The starting design was a 69-residue minibinder that laid two helices and their connecting loop against a largely helical patch of its target, an SprT-like domain-containing protein from Prevotellaceae.

Target: MKHRQKTTKTKAATAKVLTLPDLYDMYDECNFRFFGGTLPCPQLDFMHKKDPVGSFTCDYYNDVILSACIMISDRYKYTDAQLRTLMTHEMIHYFLYYNNVNPTWSHGKEFRTIAKYMNVVYGLNIDKYTDTSNMEMIQKESFFSRLFSKRKA

Starting design: MEEISESSDSNRITEEELRKILRSLQKELKKFMRKFDDDDNNEEELKELAIIFEKVLIVKIMLQILQKQ

Folding the sequences together gives this model.
């Protein structure tokens, strides 16, 4: 009897250290695929801490966004799927403010509704918080670690 | 000065009309999301959400096209 189950390992994703162009490329992909290309590109940057893994901030005046920034932690390596989910998570926050939904809590019903829609329709795993248990951390050699481990001649 | 009355064909939708539609859709979306039961996997509610969400995107795209003319 033939079992028609597909193997899940034909396209194993490799985690990588992100660059700034990687953020802009993923933003453009997510914007096109999930938001119709309608969200103007915000400032994209790295933040230098483990938690939160991503953030959205904006300057908001008279129901208009004056500036917006999405930041991604530089403490992890990311697969494309992990970055896509994280970027889309932050872009839901952006979408809500850009469309004057103005949630009273950042992960309230408005956020959870759109996240559930994205998860069902596109197979994303967007949650209130990013699960880091499956994420590979970047190990940086510290100045003191380098000094003590390397003997000067 | 009414820019709409000078530049419009009688069959063309105007920027002002699109912005009124957008505001109405944004209000509808907000009301829907606040009533949404995220404990329930109701396919009908997800379809209704998809329609409203996509209408918002379509109207935004139409506004972007008009603003480039």
């Amino acid at each position: 009897m033939k079992h028609r189950q597909k193997t899940t390992k034909t396209k194993a994703a490799t985690a990588k250290v992100l660059t700034l162009p990687d953020l802009y490329d993923m933003y453009d992909e997510c914007n096109f695929r999930f938001f119709g290309g309608t969200l103007p590109c915000p400032q994209l940057d790295f933040m230098h801490k483990k938690d939160p893994v991503g953030s959205f901030t904006c300057d908001y005046y008279n129901d208009v966004i004056l500036s917006a920034c999405i930041m991604i932690s530089d403490r992890y390596k990311y697969t494309d799927a992990q970055l896509r989910t994280l970027m889309t998570h932050e872009m839901i926050h952006y979408f809500l403010y850009y469309n004057n939904v103005n949630p009273t809590w950042s992960h309230g019903k408005e956020f959870r509704t759109i996240a559930k829609y994205m998860n069902v329709v596109y197979g994303l795993n967007i949650d209130k918080y990013t699960d880091t248990s499956n994420m590979e951390m970047i190990q940086k050699e510290s100045f003191f670690s380098r000094l003590f481990s390397k003997r000067k001649a | 000065m009414e820019e709409i009355s000078e530049s419009s064909d009688s069959n063309r939708i105007t920027e002002e009309e699109l912005r009124k539609i957008l505001r109405s859709l944004q209000k509808e979306l907000k009301k829907f999301m606040r009533k949404f039961d995220d404990d329930d996997n109701n396919e009908e509610e997800l379809k209704e959400l998809a329609i409203i969400f996509e209408k918002v995107l379509i109207v935004k795209i139409m506004l972007q096209i008009l603003q480039k003319q």

All structures and binding effects here came from computation rather than measurement.

The binder's first helix set Met33 among target Leu96, Val101, Glu110, Thr113 and Ile114. Its loop made polar contacts with the target's basic Lys109, Arg112 and Lys116. On the second helix, Phe53 lay against target Phe35, Phe95, Ile114, Tyr117 and Met118.

## Design 1

F36V, L49F, A50L and Q64H together gave far lower predicted affinity than the start. Binder Val36 lost the packing on target Thr113 and Lys116, and His64 lost the hydrogen bond to target Thr38. Binder Phe49 reached target Ile114 while Phe53 lost it, which suggested crowding.

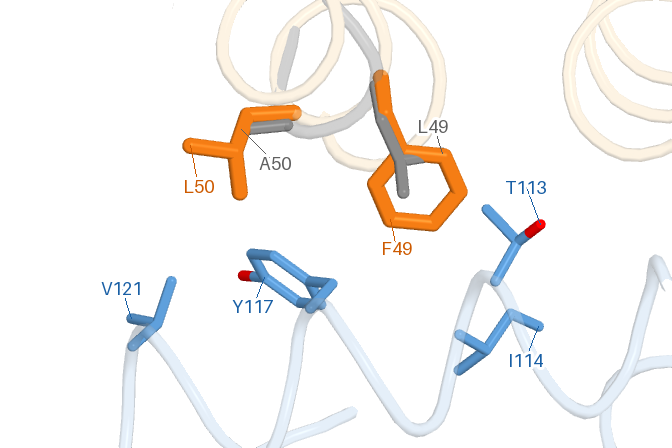
L49F and A50L beside target Thr113, Ile114 and Tyr117, with old side chains gray, new ones orange and target residues blue. Dashes in these pictures mark polar contacts in a single prediction; the description keeps to bonds found in a majority of the models.

## Design 2

With K30V, D38Y, D40E and L57S, the binder was much less likely to bind, by the model. No reliable pose emerged. The changes removed binder Asp38's salt bridge to target Arg112 and the leucine covering target Phe35 and Thr38, and either loss could have mattered.

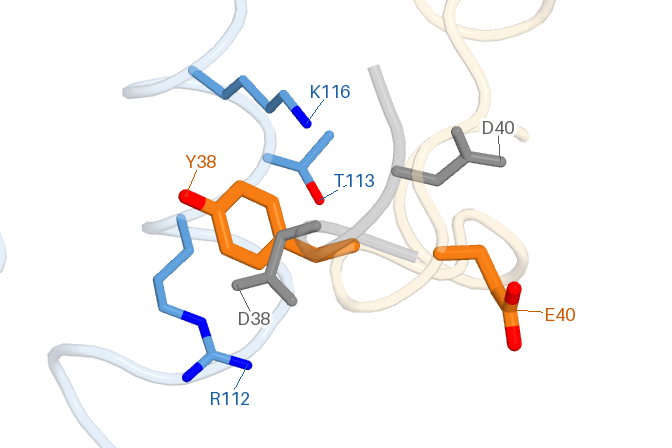
D38Y and D40E near target Arg112, Thr113 and Lys116.

## Design 3

M33Q, F36M, D38N and L49M lowered predicted affinity sharply. The binder's placement was uncertain, but a polar amide at its largely hydrophobic position 33 and the loss of the charge facing target Arg112 were plausible costs.

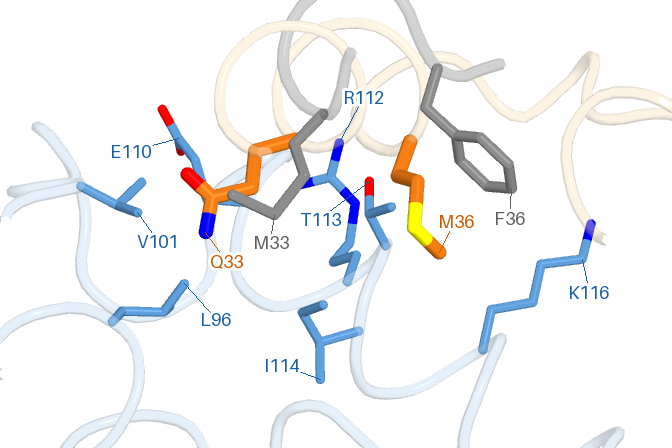
M33Q and F36M, laid onto the earlier pose, near target Leu96, Thr113, Ile114 and Lys116.

## Design 4

A50G alone raised predicted affinity and became the running best. Binder Ala50 had rested against target Tyr117, whereas glycine only grazed it, and binder Met33 lost contact with target Val101. The contacts did not explain the gain, especially as glycine usually destabilizes a helix.

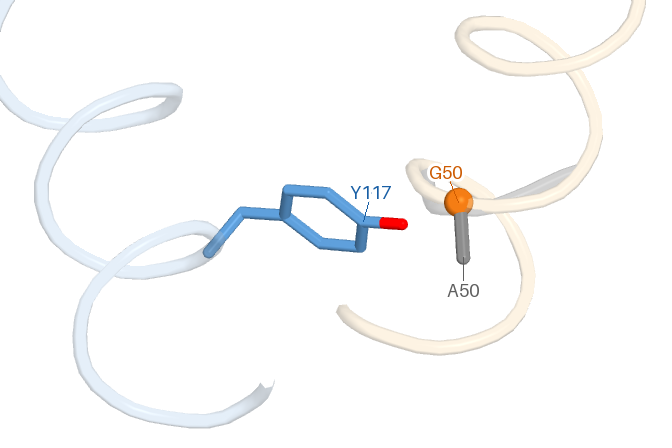
A50G next to target Tyr117.

## Design 5

Adding R34Y, F36H, N41E and L49F left predicted affinity lower than that of the running best. Binder Tyr34 gave up the salt bridge to target Glu110, while His36 and Glu41 lost hydrogen bonds to target Lys109 and Lys116. Binder Phe49 again reached target Ile114, apparently without making up the difference.

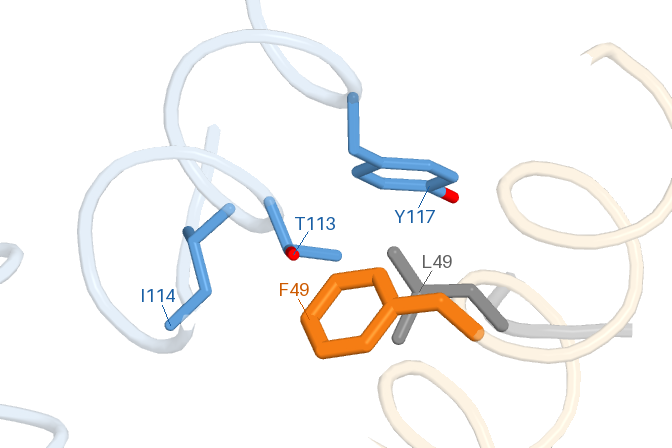
L49F with target Thr113, Ile114 and Tyr117.

## Design 6

The pair F36I and L57D made binding far less likely, by the model, and left no dependable pose. Binder Leu57 had covered target Phe35 and Thr38, where a carboxylate would probably pay heavily for shedding water, though its effect was not isolated.

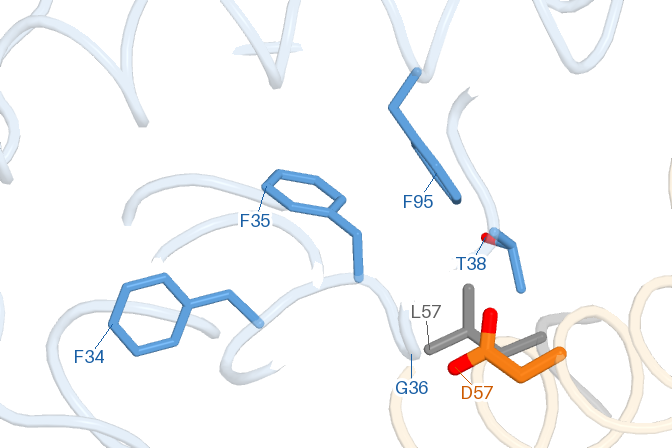
L57D near target Phe35, Thr38 and Phe95.

## Design 7

Predicted affinity for K30Q, L46S, F53M and V56T was far lower. The complex could not be placed with confidence. Binder Leu46 had contacted target Tyr117 and Val120, and Phe53 had filled an aromatic hollow, so lost hydrophobic packing was a reasonable suspect.

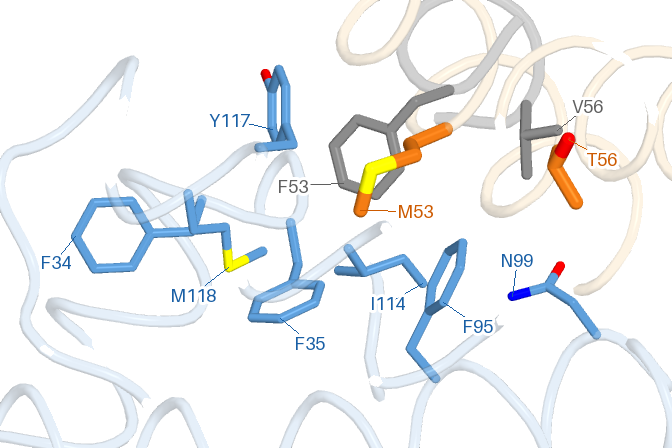
F53M and V56T among target Phe35, Phe95, Asn99 and Tyr117.

## Design 8

F36Y with I61T left predicted affinity about the same, and neither was kept. Binder Tyr36 preserved the phenylalanine's contacts and added a hydrogen bond to target Lys116, while Thr61 drew back from target Thr38. The effects may have cancelled, or both may have been small.

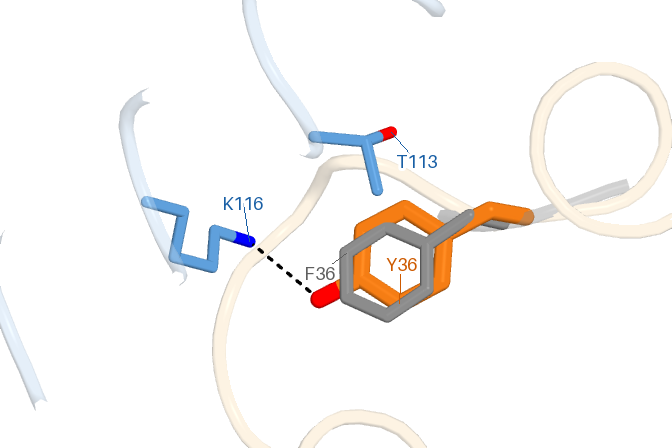
F36Y beside target Thr113 and Lys116.

## Design 9

The single mutation L49Y gave much lower predicted affinity. Like leucine, the tyrosine lay against target Thr113 and Tyr117, but it also reached target Ile114, which binder Phe53 then lost. This echoed design 1 and suggested that a ring here intruded on its neighbour's packing. An added contact need not be a gain.

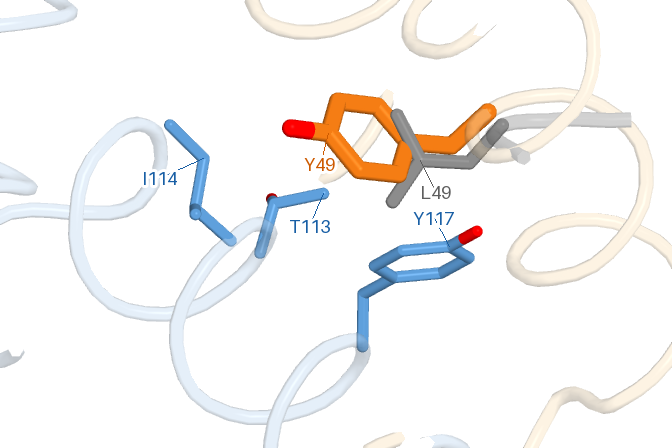
L49Y against target Thr113, Ile114 and Tyr117.

## Design 10

F36M on its own made little difference to predicted affinity and was not carried forward. Binder Met36 kept the backbone hydrogen bond to target Lys109 and the packing on Thr113, but lost target Lys116. The ring thus seemed dispensable, and design 3's drop probably owed more to its other mutations.

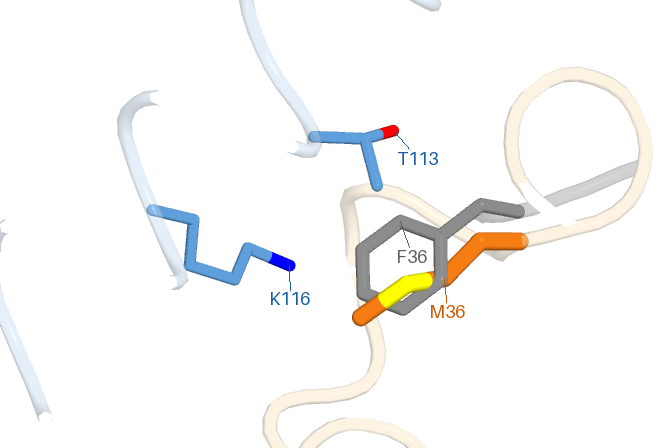
F36M beside target Thr113 and Lys116.

## Design 11

Combining L29M, D38N, L49V and F53W made the binder far less likely to bind, by the model. Without a trustworthy pose, the cause stayed open. Tryptophan may have been too large for the space between target Phe95 and Tyr117, and binder Asn38 could not form a salt bridge with target Arg112.

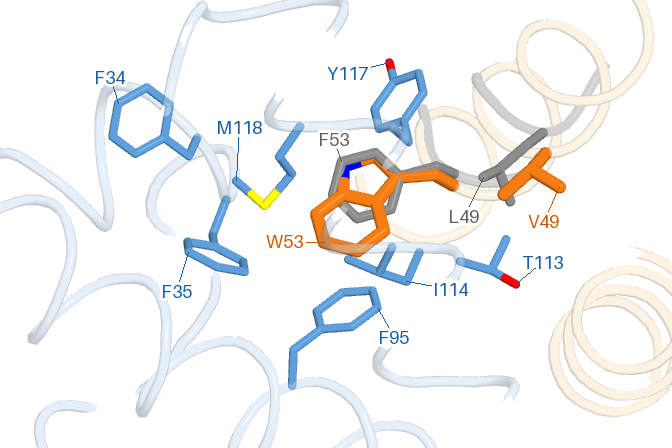
F53W and L49V among target Phe35, Phe95, Ile114 and Tyr117.

## Design 12

K30S and M33Q brought predicted affinity far below that of the running best. Binder Gln33 hydrogen-bonded to target Thr113 and the Glu110 backbone, but abandoned target Leu96 and Ile114. Binder Ser30 hardly reached target Val101, and Arg34 lost its salt bridge. The new hydrogen bonds seemed a poor exchange for hydrophobic packing.

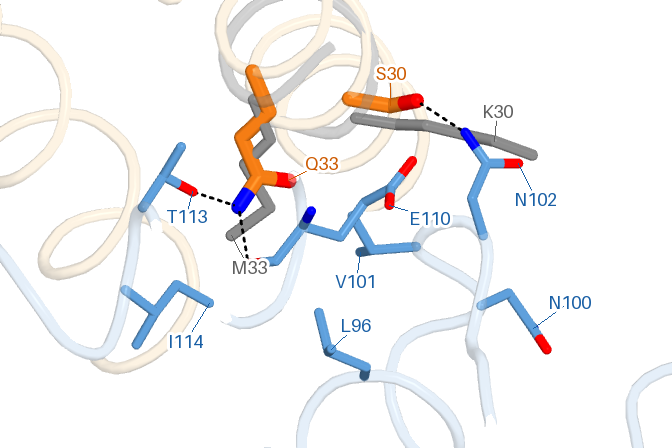
M33Q and K30S near target Leu96, Val101, Glu110 and Thr113.

## Design 13

With M33F and F36V, predicted affinity was higher, and both joined A50G in the running best. Binder Phe33 held target Leu96, Glu110 and Ile114, added Val101, and made a backbone hydrogen bond to target Lys109. Binder Val36 kept only its backbone bond.

Nearby, binder Leu29, Lys30 and Phe32 gained contacts with target Val101, Asn100 and Thr113, respectively. A better-seated first helix may have outweighed the loss of the salt bridges to target Glu110 and Arg112, though neither mutation was tested alone.

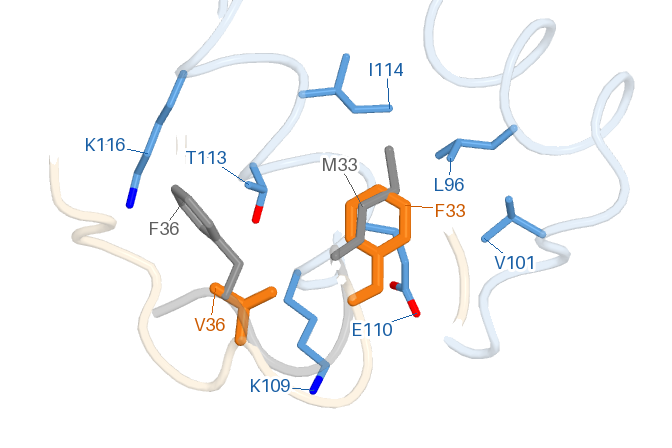
M33F and F36V with target Leu96, Val101, Lys109 and Ile114.

## Design 14

K30R plus L57N lowered predicted affinity. Binder Arg30 made the same contacts as lysine, whereas Asn57 traded packing on target Phe35 for contact and a hydrogen bond with Thr38. Binder Phe53 and Val56 also lost target Tyr117 and Phe95, respectively, pointing tentatively to a loosened second helix.

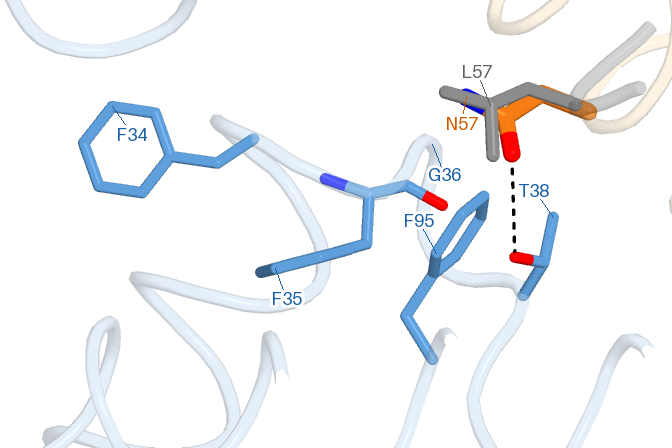
L57N near target Phe35 and Thr38.

## Design 15

D38P, N41L, F53Y and K60H made binding more likely, by the model, and all four entered the running best. Binder Asp38 had by now no stable partner, whereas Pro38 nestled against target Lys109, Arg112 and Thr113. Binder Leu41 gave up a hydrogen bond but lay against target Thr113 and Lys116.

Binder Tyr53 lost target Phe35, kept Phe95, Tyr117 and Met118, and hydrogen-bonded to the target's Phe34 backbone. Binder His60 retained lysine's packing and added a hydrogen bond to target Asn99. Any of these could have contributed.

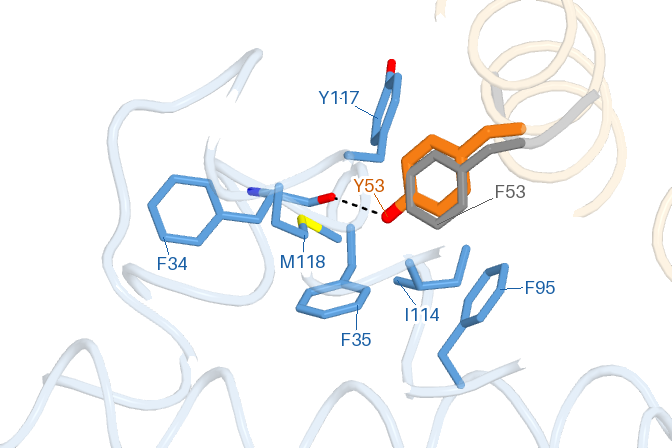
F53Y among target Phe34, Phe95, Tyr117 and Met118.

## Design 16

After F33L, predicted affinity was essentially unchanged, so the running best stood. Binder Leu33 still touched target Val101, Glu110, Thr113 and Ile114, but lost Leu96 and the bond to Lys109. Binder Arg34 regained its salt bridge to target Glu110. The site appeared to need hydrophobic bulk more than aromaticity.

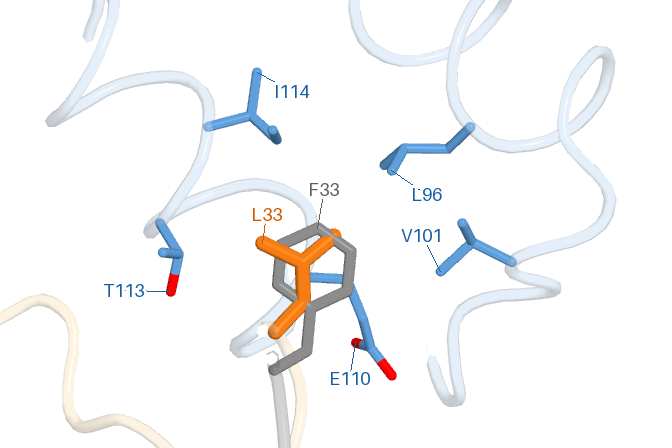
F33L among target Leu96, Val101, Thr113 and Ile114.

## The final design and what the target wants

Design 15 was the best overall, carrying M33F, F36V, D38P, N41L, A50G, F53Y and K60H. Its interface was confidently modelled, and its predicted affinity was far higher than the start's.

Final design: MEEISESSDSNRITEEELRKILRSLQKELKKFFRKVDPDDLNEEELKELGIIYEKVLIVHIMLQILQKQ

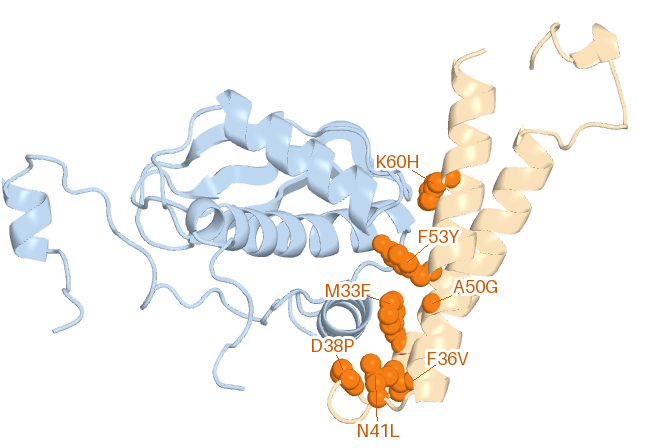
The final complex, with the target pale blue, the binder pale orange and side chains that differ from the start as orange spheres.

The predictions favored two hydrophobic anchors on the binder. Position 33 suited phenylalanine, leucine or methionine, facing target Val101 and Ile114. Position 53 suited phenylalanine or tyrosine, between target Phe95, Tyr117 and Met118. Around them, the favored binder had leucine at 46, 49 and 57, glycine at 50 and histidine at 60. In its loop, position 36 tolerated several side chains while its backbone held target Lys109, and proline at 38 and leucine at 41 packed along the target's basic helix.

The predictions argued against an aromatic ring at binder position 49 and, less directly because those mutations came in groups, against polar side chains at 33 and 57. New hydrogen bonds accompanied gains when the hydrophobic packing largely survived, and losses when they replaced it.